Mutating a nanobody against the probable cyclase otaY

The target was the probable cyclase otaY from Aspergillus niger.

Target sequence: MDLKSRAETFLTTIVNRRETASIEHYLHPDAQFKHNDLPSMSTAELLAFWPQVLDESPDFRVQILATIAEGLRVWVYSRVEGRLGKGVMDDVHMLEFDGNGLLIRSRGIQREVVEEMEK

Starting nanobody, numbered sequentially rather than by an antibody scheme: EVQLVESGGGLVKPGGSLRLSCAASGFSVSTRGMAWFRQAPGKEREFVSAISSKGFTLYADSVKGRFTISRDNAKNSLYLQMNSLRAEDTAVYYCAASNLRNYWSIVEGVGTYWGQGTLVTVSS

Predicted starting complex, target first:
């Protein structure tokens, strides 16, 4: 199973295609997801979270810059634009899959790219 | 002027329950992300629970299954039902509102309005 491609498709399906319902098949029912300083989210909470983000940020887009994998872990570095009230951001999603290709844990960290705010 | 006024705090024994209320004025609770935070003596303020304008909820791991956040748009109020209380739940509880529809802006500390707090003490 190509976990690099699976991880990239997971992220672009949510953000670029805005197909938040279709990602349920990627997710382990007992998974935990952490994003920045928010508390961990269950699978149900994550499925509720992403539609809200997309609704608030109609221009939200992700561009995959690099992906590395080791075993069942995949780290995806991407450029993020169009979040309401935020500039361009660098994003790293650290994903862990189970042996069946279901996402069981993730950690997302984002940081604004400061130099683009100095015109 | 935006105001948030918490009430319902008090002294309760471990295993007990309390319901906190937060009356909002100057905006409609239906249009904003809302949250509860708490601060124990000598500790930093920490996230407890949040609800988006569309009703989606999030809970800190320490309170999942015990606390329930809810909103009553007709009364323009936010609630926190706290069950199975433990000594570590002792804190001043704060109601918070976002400038935005989401609740994650509150966690990031941007554009957030705060109430004065209500004290919850869980003690034998």

All structures and outcomes here were predicted by a model rather than measured, and real binding may differ.

Step 1 introduced F56D/R101H/V107K into the starting nanobody, and the modelled interaction got weaker. The mutations put charges in place of hydrophobic side chains at position 56 in CDR2 and position 107 in CDR3, and exchanged a CDR3 arginine for histidine. Neither sequence could be placed reliably on the target, so no contacts explained the decline. The starting sequence stayed as the baseline.

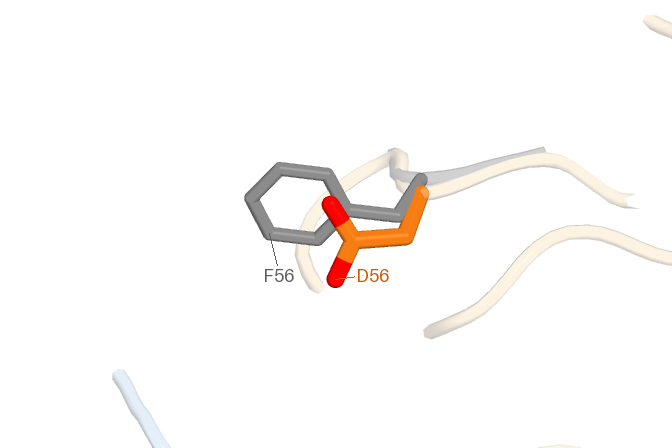
F56D, with the old binder laid onto the new pose, the old side chain gray and the new one orange; target residues, blue in close-ups, are too distant to be drawn here. Each close-up shows one of several predicted models, with close polar atoms joined by dashes; the description keeps to bonds found in a majority of the models.

Step 2, N102R/Y103H in CDR3, left the modelled interaction about the same. Unlike the baseline, this variant had a defined placement. Arg102 hydrogen-bonded to the backbone of target Glu56 and lay against that residue and Leu84, while His103 rested on target Gln52 and bonded to Glu56 through its own backbone. These contacts brought no overall gain, and the mutations were not kept.

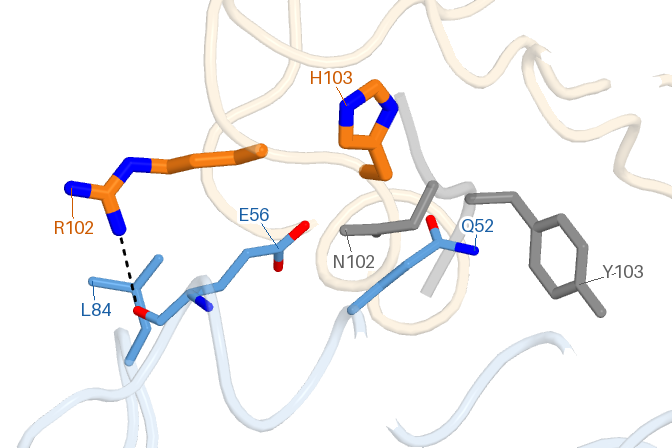
N102R/Y103H beside target Gln52, Glu56 and Leu84, with the old binder laid onto the new pose.

With N102S/S105N in step 3, the modelled interaction became much stronger. Where the baseline had no dependable pose, Ser102 now hydrogen-bonded to target Glu56, and Asn105 to target Arg83 and the backbone of Leu84. An asparagine amide reaches farther than a serine hydroxyl and has separate donor and acceptor groups, which may have helped fix CDR3 against this target loop. This step alone could not divide the credit, and both mutations entered the baseline.

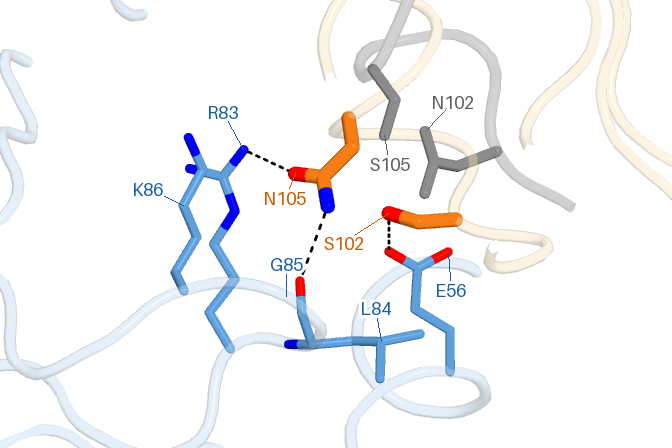
N102S/S105N with target Glu56, Arg83, Leu84, Gly85 and Lys86.

Step 4 tried S102H/Y103M/N105Q/V107W, which weakened the modelled interaction greatly. In the baseline, Ser102 and Asn105 made their hydrogen bonds, Tyr103 sat against target Phe49 and Gln52, and Val107 against target Leu38. The variant had no reliable placement. Enlarging three side chains while removing an aromatic ring may have spoiled the fit of CDR3, though no single mutation could be blamed. All four were dropped.

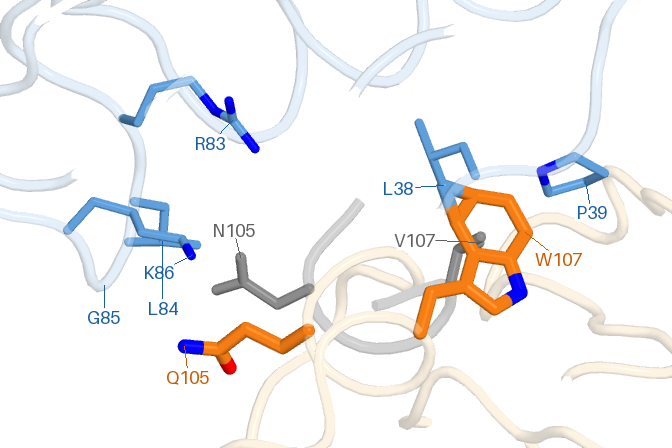
N105Q and V107W near target Leu38, Pro39, Arg83 and Leu84.

In step 5, K54R/Y103F made the modelled interaction stronger. Lys54 in CDR2 had lacked a steady partner, whereas Arg54 formed a salt bridge with target Asp55. Phe103 kept the tyrosine's packing against target Phe49 and Gln52 and its backbone hydrogen bond to Glu56, so those contacts did not need the hydroxyl. The backbone of neighbouring binder Trp104 also gained a hydrogen bond to target Glu56. Both mutations were carried forward.

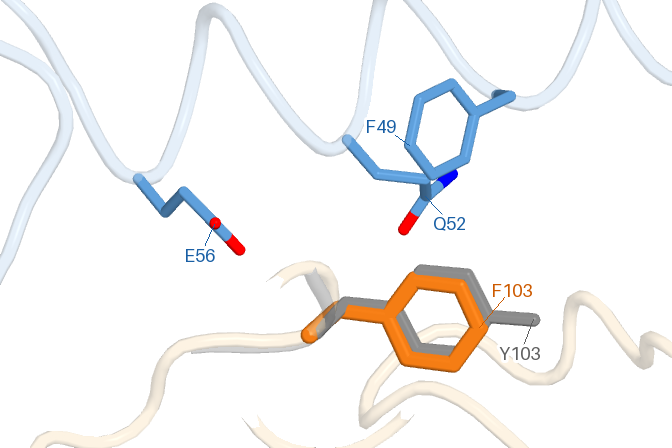
Y103F with target Phe49, Gln52 and Glu56.

S53D/L100Q/T112A followed in step 6, and the modelled interaction got much weaker. Ser53 in CDR2 and Thr112 in CDR3 had made no consistent contact, and Leu100 had only grazed target Leu84 and Gly85. Such sparse contacts did not explain why the variant lost its defined pose; a change in the shape of CDR3 was one possibility. The baseline was unchanged.

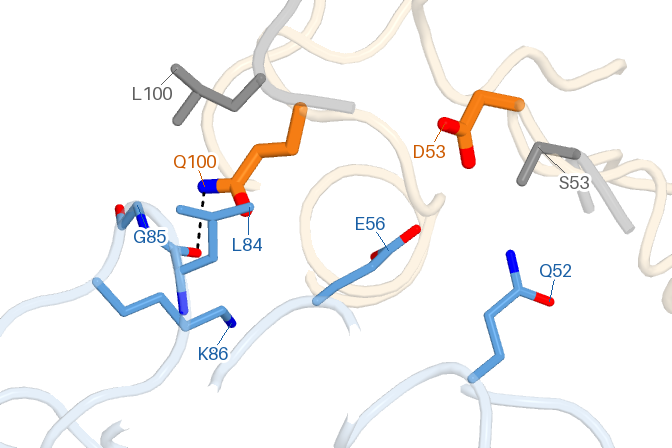
S53D and L100Q with target Gln52, Glu56, Leu84, Gly85 and Lys86.

Step 7 made the single reversion N105S, and the modelled interaction weakened sharply. Without Asn105, which had bonded to target Arg83 and the Leu84 backbone, the nanobody could no longer be placed with confidence. This isolated position 105 as important and suggested that it had supplied much of the gain in step 3. Serine was probably too short to bridge the same partners. Asn105 stayed.

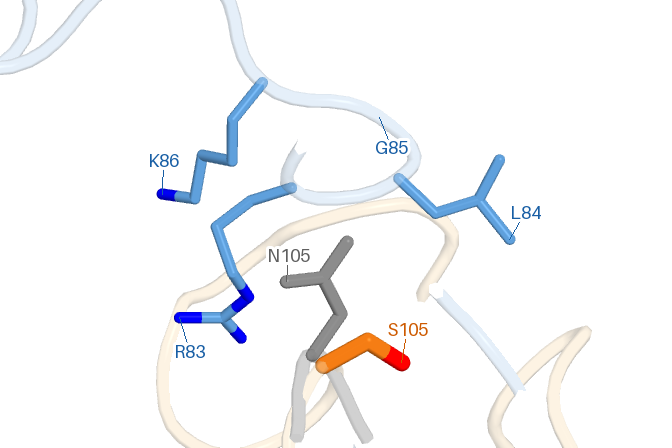
N105S beside target Arg83, Leu84, Gly85 and Lys86.

Step 8 combined S28P/G33S/S53D/V110E and gave a slightly stronger modelled interaction. Val110 in CDR3 had just brushed target Lys86, and Glu110 formed a salt bridge with it, a plausible source of the gain. Asp53 lightly touched target Gln52, while CDR1 positions 28 and 33 had no steady contact before or after. Elsewhere, binder Lys64 gained a hydrogen bond to the backbone of target Ser40, but binder Phe56 and Leu58 lost their packing against target Gln52 and Glu45, respectively. All four mutations joined the baseline. Since S53D was tolerated here, it became a less likely cause of the loss in step 6.

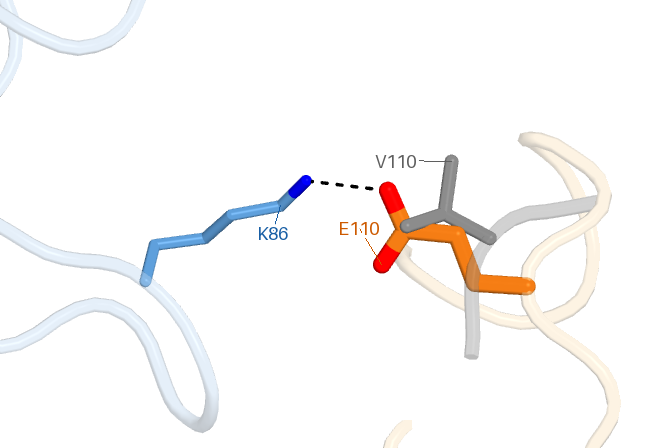
V110E with target Lys86.

For F56Y/W104E in step 9, the modelled interaction was far weaker. Trp104 in CDR3 had nestled among target Leu38, Phe49, Val53, Phe60, Arg83 and Gln110, a largely hydrophobic patch. Glu104 touched Leu38 and formed a salt bridge with Arg83 but left the rest uncovered. Binder Asn105 and Glu108 both lost their bonds to Arg83, so the new bridge appeared to displace existing ones. Tyr56 kept the phenylalanine's contacts with target Ala48 and Phe49 and added packing and a hydrogen bond at Glu45. Losing the indole ring seemed the likelier cause, although it was not tested alone. Neither mutation was kept.

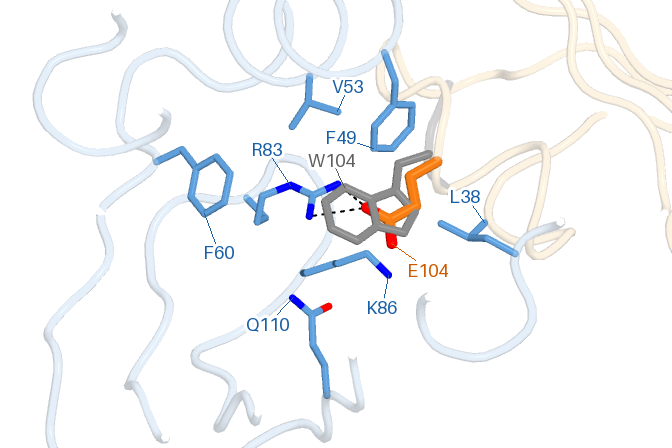
W104E among target Leu38, Phe49, Val53, Phe60, Arg83, Lys86 and Gln110.

Step 10, the reversion R54K, made no appreciable difference to the modelled interaction. Lysine preserved the salt bridge to target Asp55 without the arginine's packing against it, and binder Trp104 lost contact with target Gln110. Either positive side chain seemed adequate in this background, which cautioned against crediting step 5 to the arginine alone. The baseline retained Arg54.

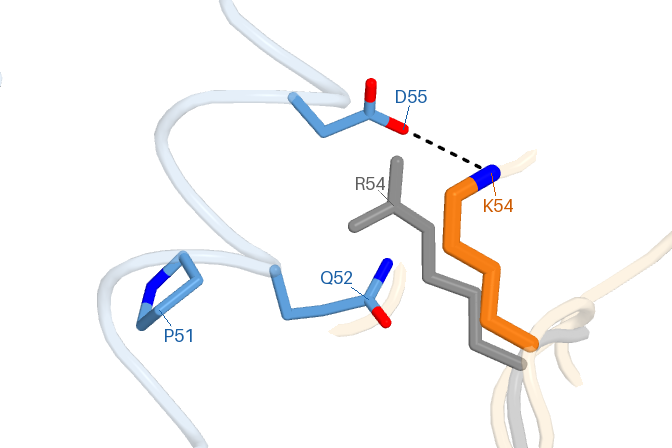
R54K with target Pro51, Gln52 and Asp55.

V107L, in step 11, strengthened the modelled interaction slightly. Leu107 lay against target Leu38 as the valine had, and its extra carbon may have suited that hydrophobic neighbour a little better. Other contacts shifted: binder Trp104 came off Leu38, binder Leu58 returned to target Glu45, and binder Glu108 gained a salt bridge with target Lys86. Leu107 was adopted.

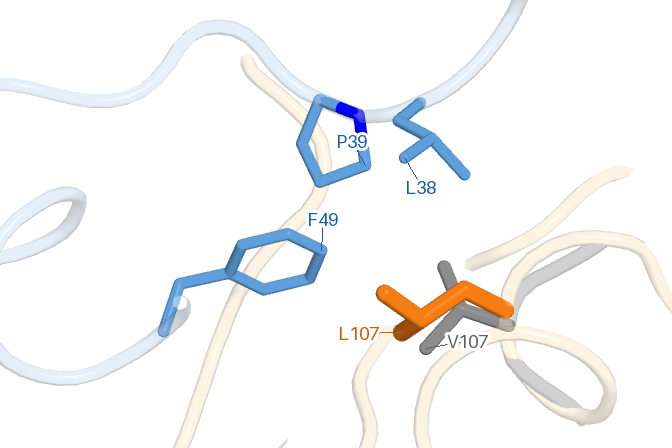
V107L with target Leu38, Pro39 and Phe49.

Step 12 tested R54K/S98A, and the modelled interaction got slightly weaker. Lys54 again paired with target Asp55 but lacked the arginine's packing against Asp55 and Gln52. Binder Ser52, Asp53 and Phe103 also lost contacts with Gln52, although binder Phe56 gained one and binder Asp61 reached target Lys34 and Ser40. Position 98 in CDR3 had no steady contact in either form. A looser hold around Gln52 may have mattered, but R54K alone had been neutral earlier, so an indirect effect of S98A was also possible. The baseline stood.

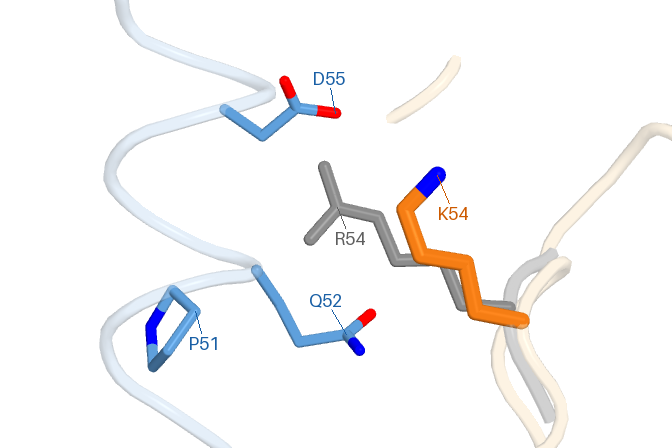
R54K in the R54K/S98A variant, near target Pro51, Gln52 and Asp55.

In step 13, D53S/S102G produced a weaker modelled interaction. Asp53 had by now been hydrogen-bonding to target Gln52, and Ser53 made no lasting contact. Gly102, like Ser102 in this baseline, only skimmed target Glu56 and Leu84, and several CDR2 contacts rearranged. The lost hydrogen bond or the added flexibility of glycine in CDR3 could each have contributed. Both mutations were discarded.

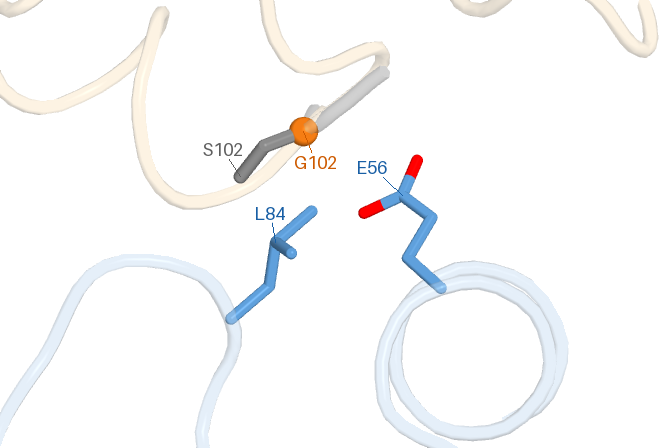
S102G with target Glu56 and Leu84.

Step 14 introduced F56W/L58R/E108W, and the modelled interaction became much weaker. Phe56 had covered target Glu45, Ala48 and Phe49, and Leu58 had lain against target Pro39, Met41 and Glu45. Glu108 had hydrogen-bonded to target Asn36 and formed salt bridges with Arg83 and Lys86. No trustworthy pose remained, perhaps because bulkier side chains crowded the CDR2 contact, or because tryptophan could not replace an acid between two positive charges. The set was rejected.

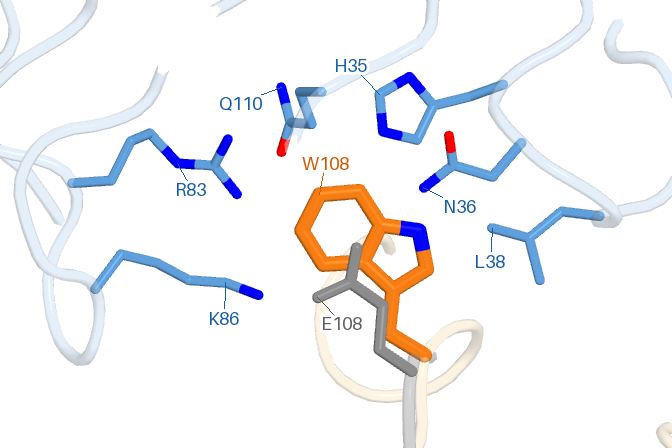
E108W with target His35, Asn36, Leu38, Arg83, Lys86 and Gln110.

With L107P/E110V in step 15, the modelled interaction weakened greatly. The mutations removed the leucine against target Leu38 and the glutamate paired with target Lys86, and the placement became uncertain. Earlier baselines had held a pose with Val110, so suspicion fell more on the proline, which restricts the backbone and lacks an amide hydrogen. It was not tested separately, and neither mutation was retained.

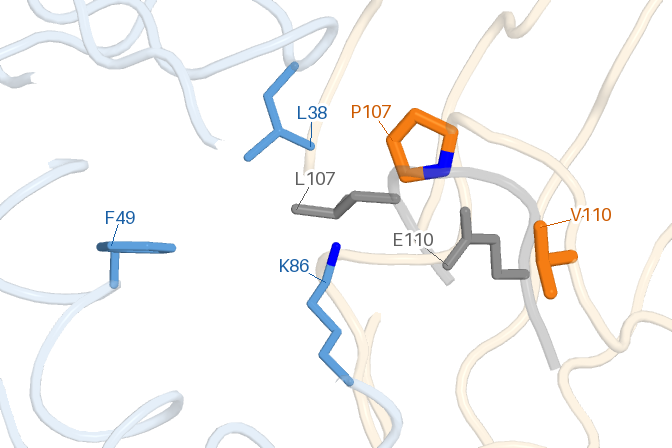
L107P/E110V with target Leu38, Phe49 and Lys86.

Step 16, D53S/W104R, made the modelled interaction weaker. Arg104 still lay along target Phe49, Val53 and Arg83 and added a hydrogen bond to His35, but it lost the tryptophan's contacts with target Trp50, Phe60 and Gln110 and brought a positive charge close to Arg83. Ser53 again gave up the hydrogen bond to target Gln52. Arginine looked a poor chemical match for this patch, but D53S had also featured in step 13, so the blame could not be divided. The baseline was kept.

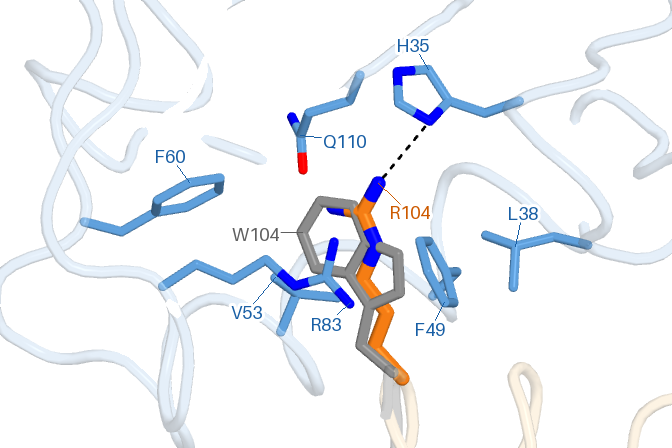
W104R among target His35, Leu38, Phe49, Val53, Phe60, Arg83 and Gln110.

Step 17 brought T31S/N99S/I106L, and the modelled interaction got stronger. Position 31 in CDR1 and positions 99 and 106 in CDR3 had no steady contact with the target before or after. Binder Trp104 regained target Leu38, while binder Ser52 lost its packing against target Gln52 and binder Glu108 its hydrogen bond to target Asn36. The contacts did not account for the gain, which may have come from subtle changes in loop shape. All three mutations were carried forward.

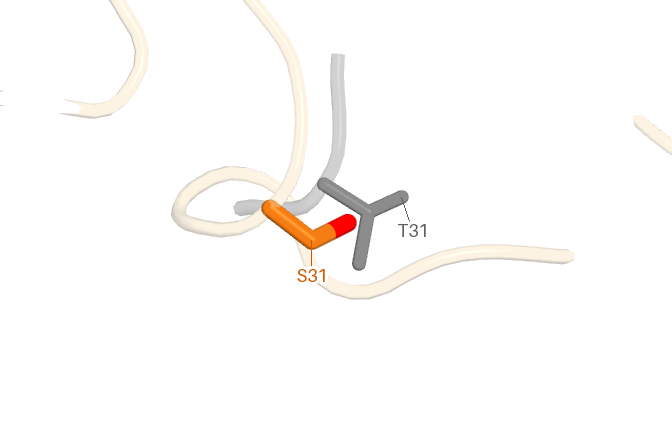
T31S, with no target residue near enough to be drawn.

The step 17 design was the best overall, with a confidently predicted interface and a modelled interaction far stronger than at the start. It carried S28P/T31S/G33S/S53D/K54R/N99S/N102S/Y103F/S105N/I106L/V107L/V110E.

Final sequence: EVQLVESGGGLVKPGGSLRLSCAASGFPVSSRSMAWFRQAPGKEREFVSAISDRGFTLYADSVKGRFTISRDNAKNSLYLQMNSLRAEDTAVYYCAASSLRSFWNLLEGEGTYWGQGTLVTVSS

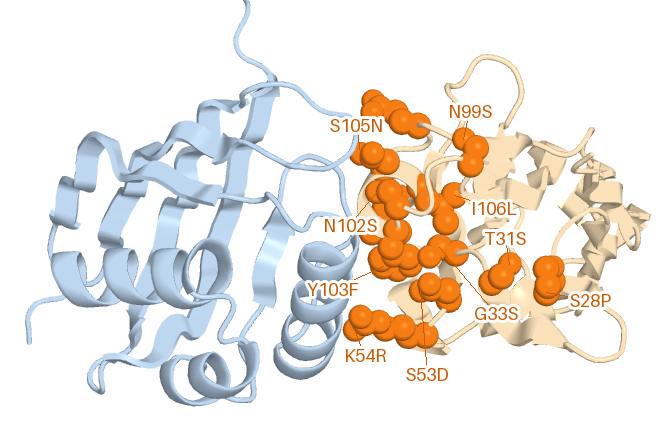
The whole final complex, with the target pale blue, the binder pale orange and the side chains that differ from the start as orange spheres.

The predictions favored a binder with a hydrophobic centre, carried by CDR3 and CDR2. They preferred a large aromatic at position 104, where tryptophan covered target Leu38, Phe49, Val53 and Phe60. It was flanked by aromatic Phe103 against target Phe49 and Gln52, and by aliphatic Leu107 against target Leu38. Binder Phe56, Leu58 and framework Phe47 extended this surface over target Pro39, Met41 and the helix from Glu45 to Phe49.

Around that centre, the predictions favored matched polar partners. The clearest was Asn105, bonded to target Arg83 and the Leu84 backbone. The preferred designs also had acids at binder positions 108 and 110 facing the target's Arg83 and Lys86, a positive side chain at 54 for target Asp55, Ser52 and Asp53 bonding to target Gln52, and Ser102 with the adjoining backbone bonding to target Glu56. The predictions argued directly against shortening Asn105 to serine. On the less certain evidence of combined mutations, they also disfavored a charge at 104, proline at 107, glycine at 102, a return to serine at 53, and several bulkier side chains introduced together at the interface.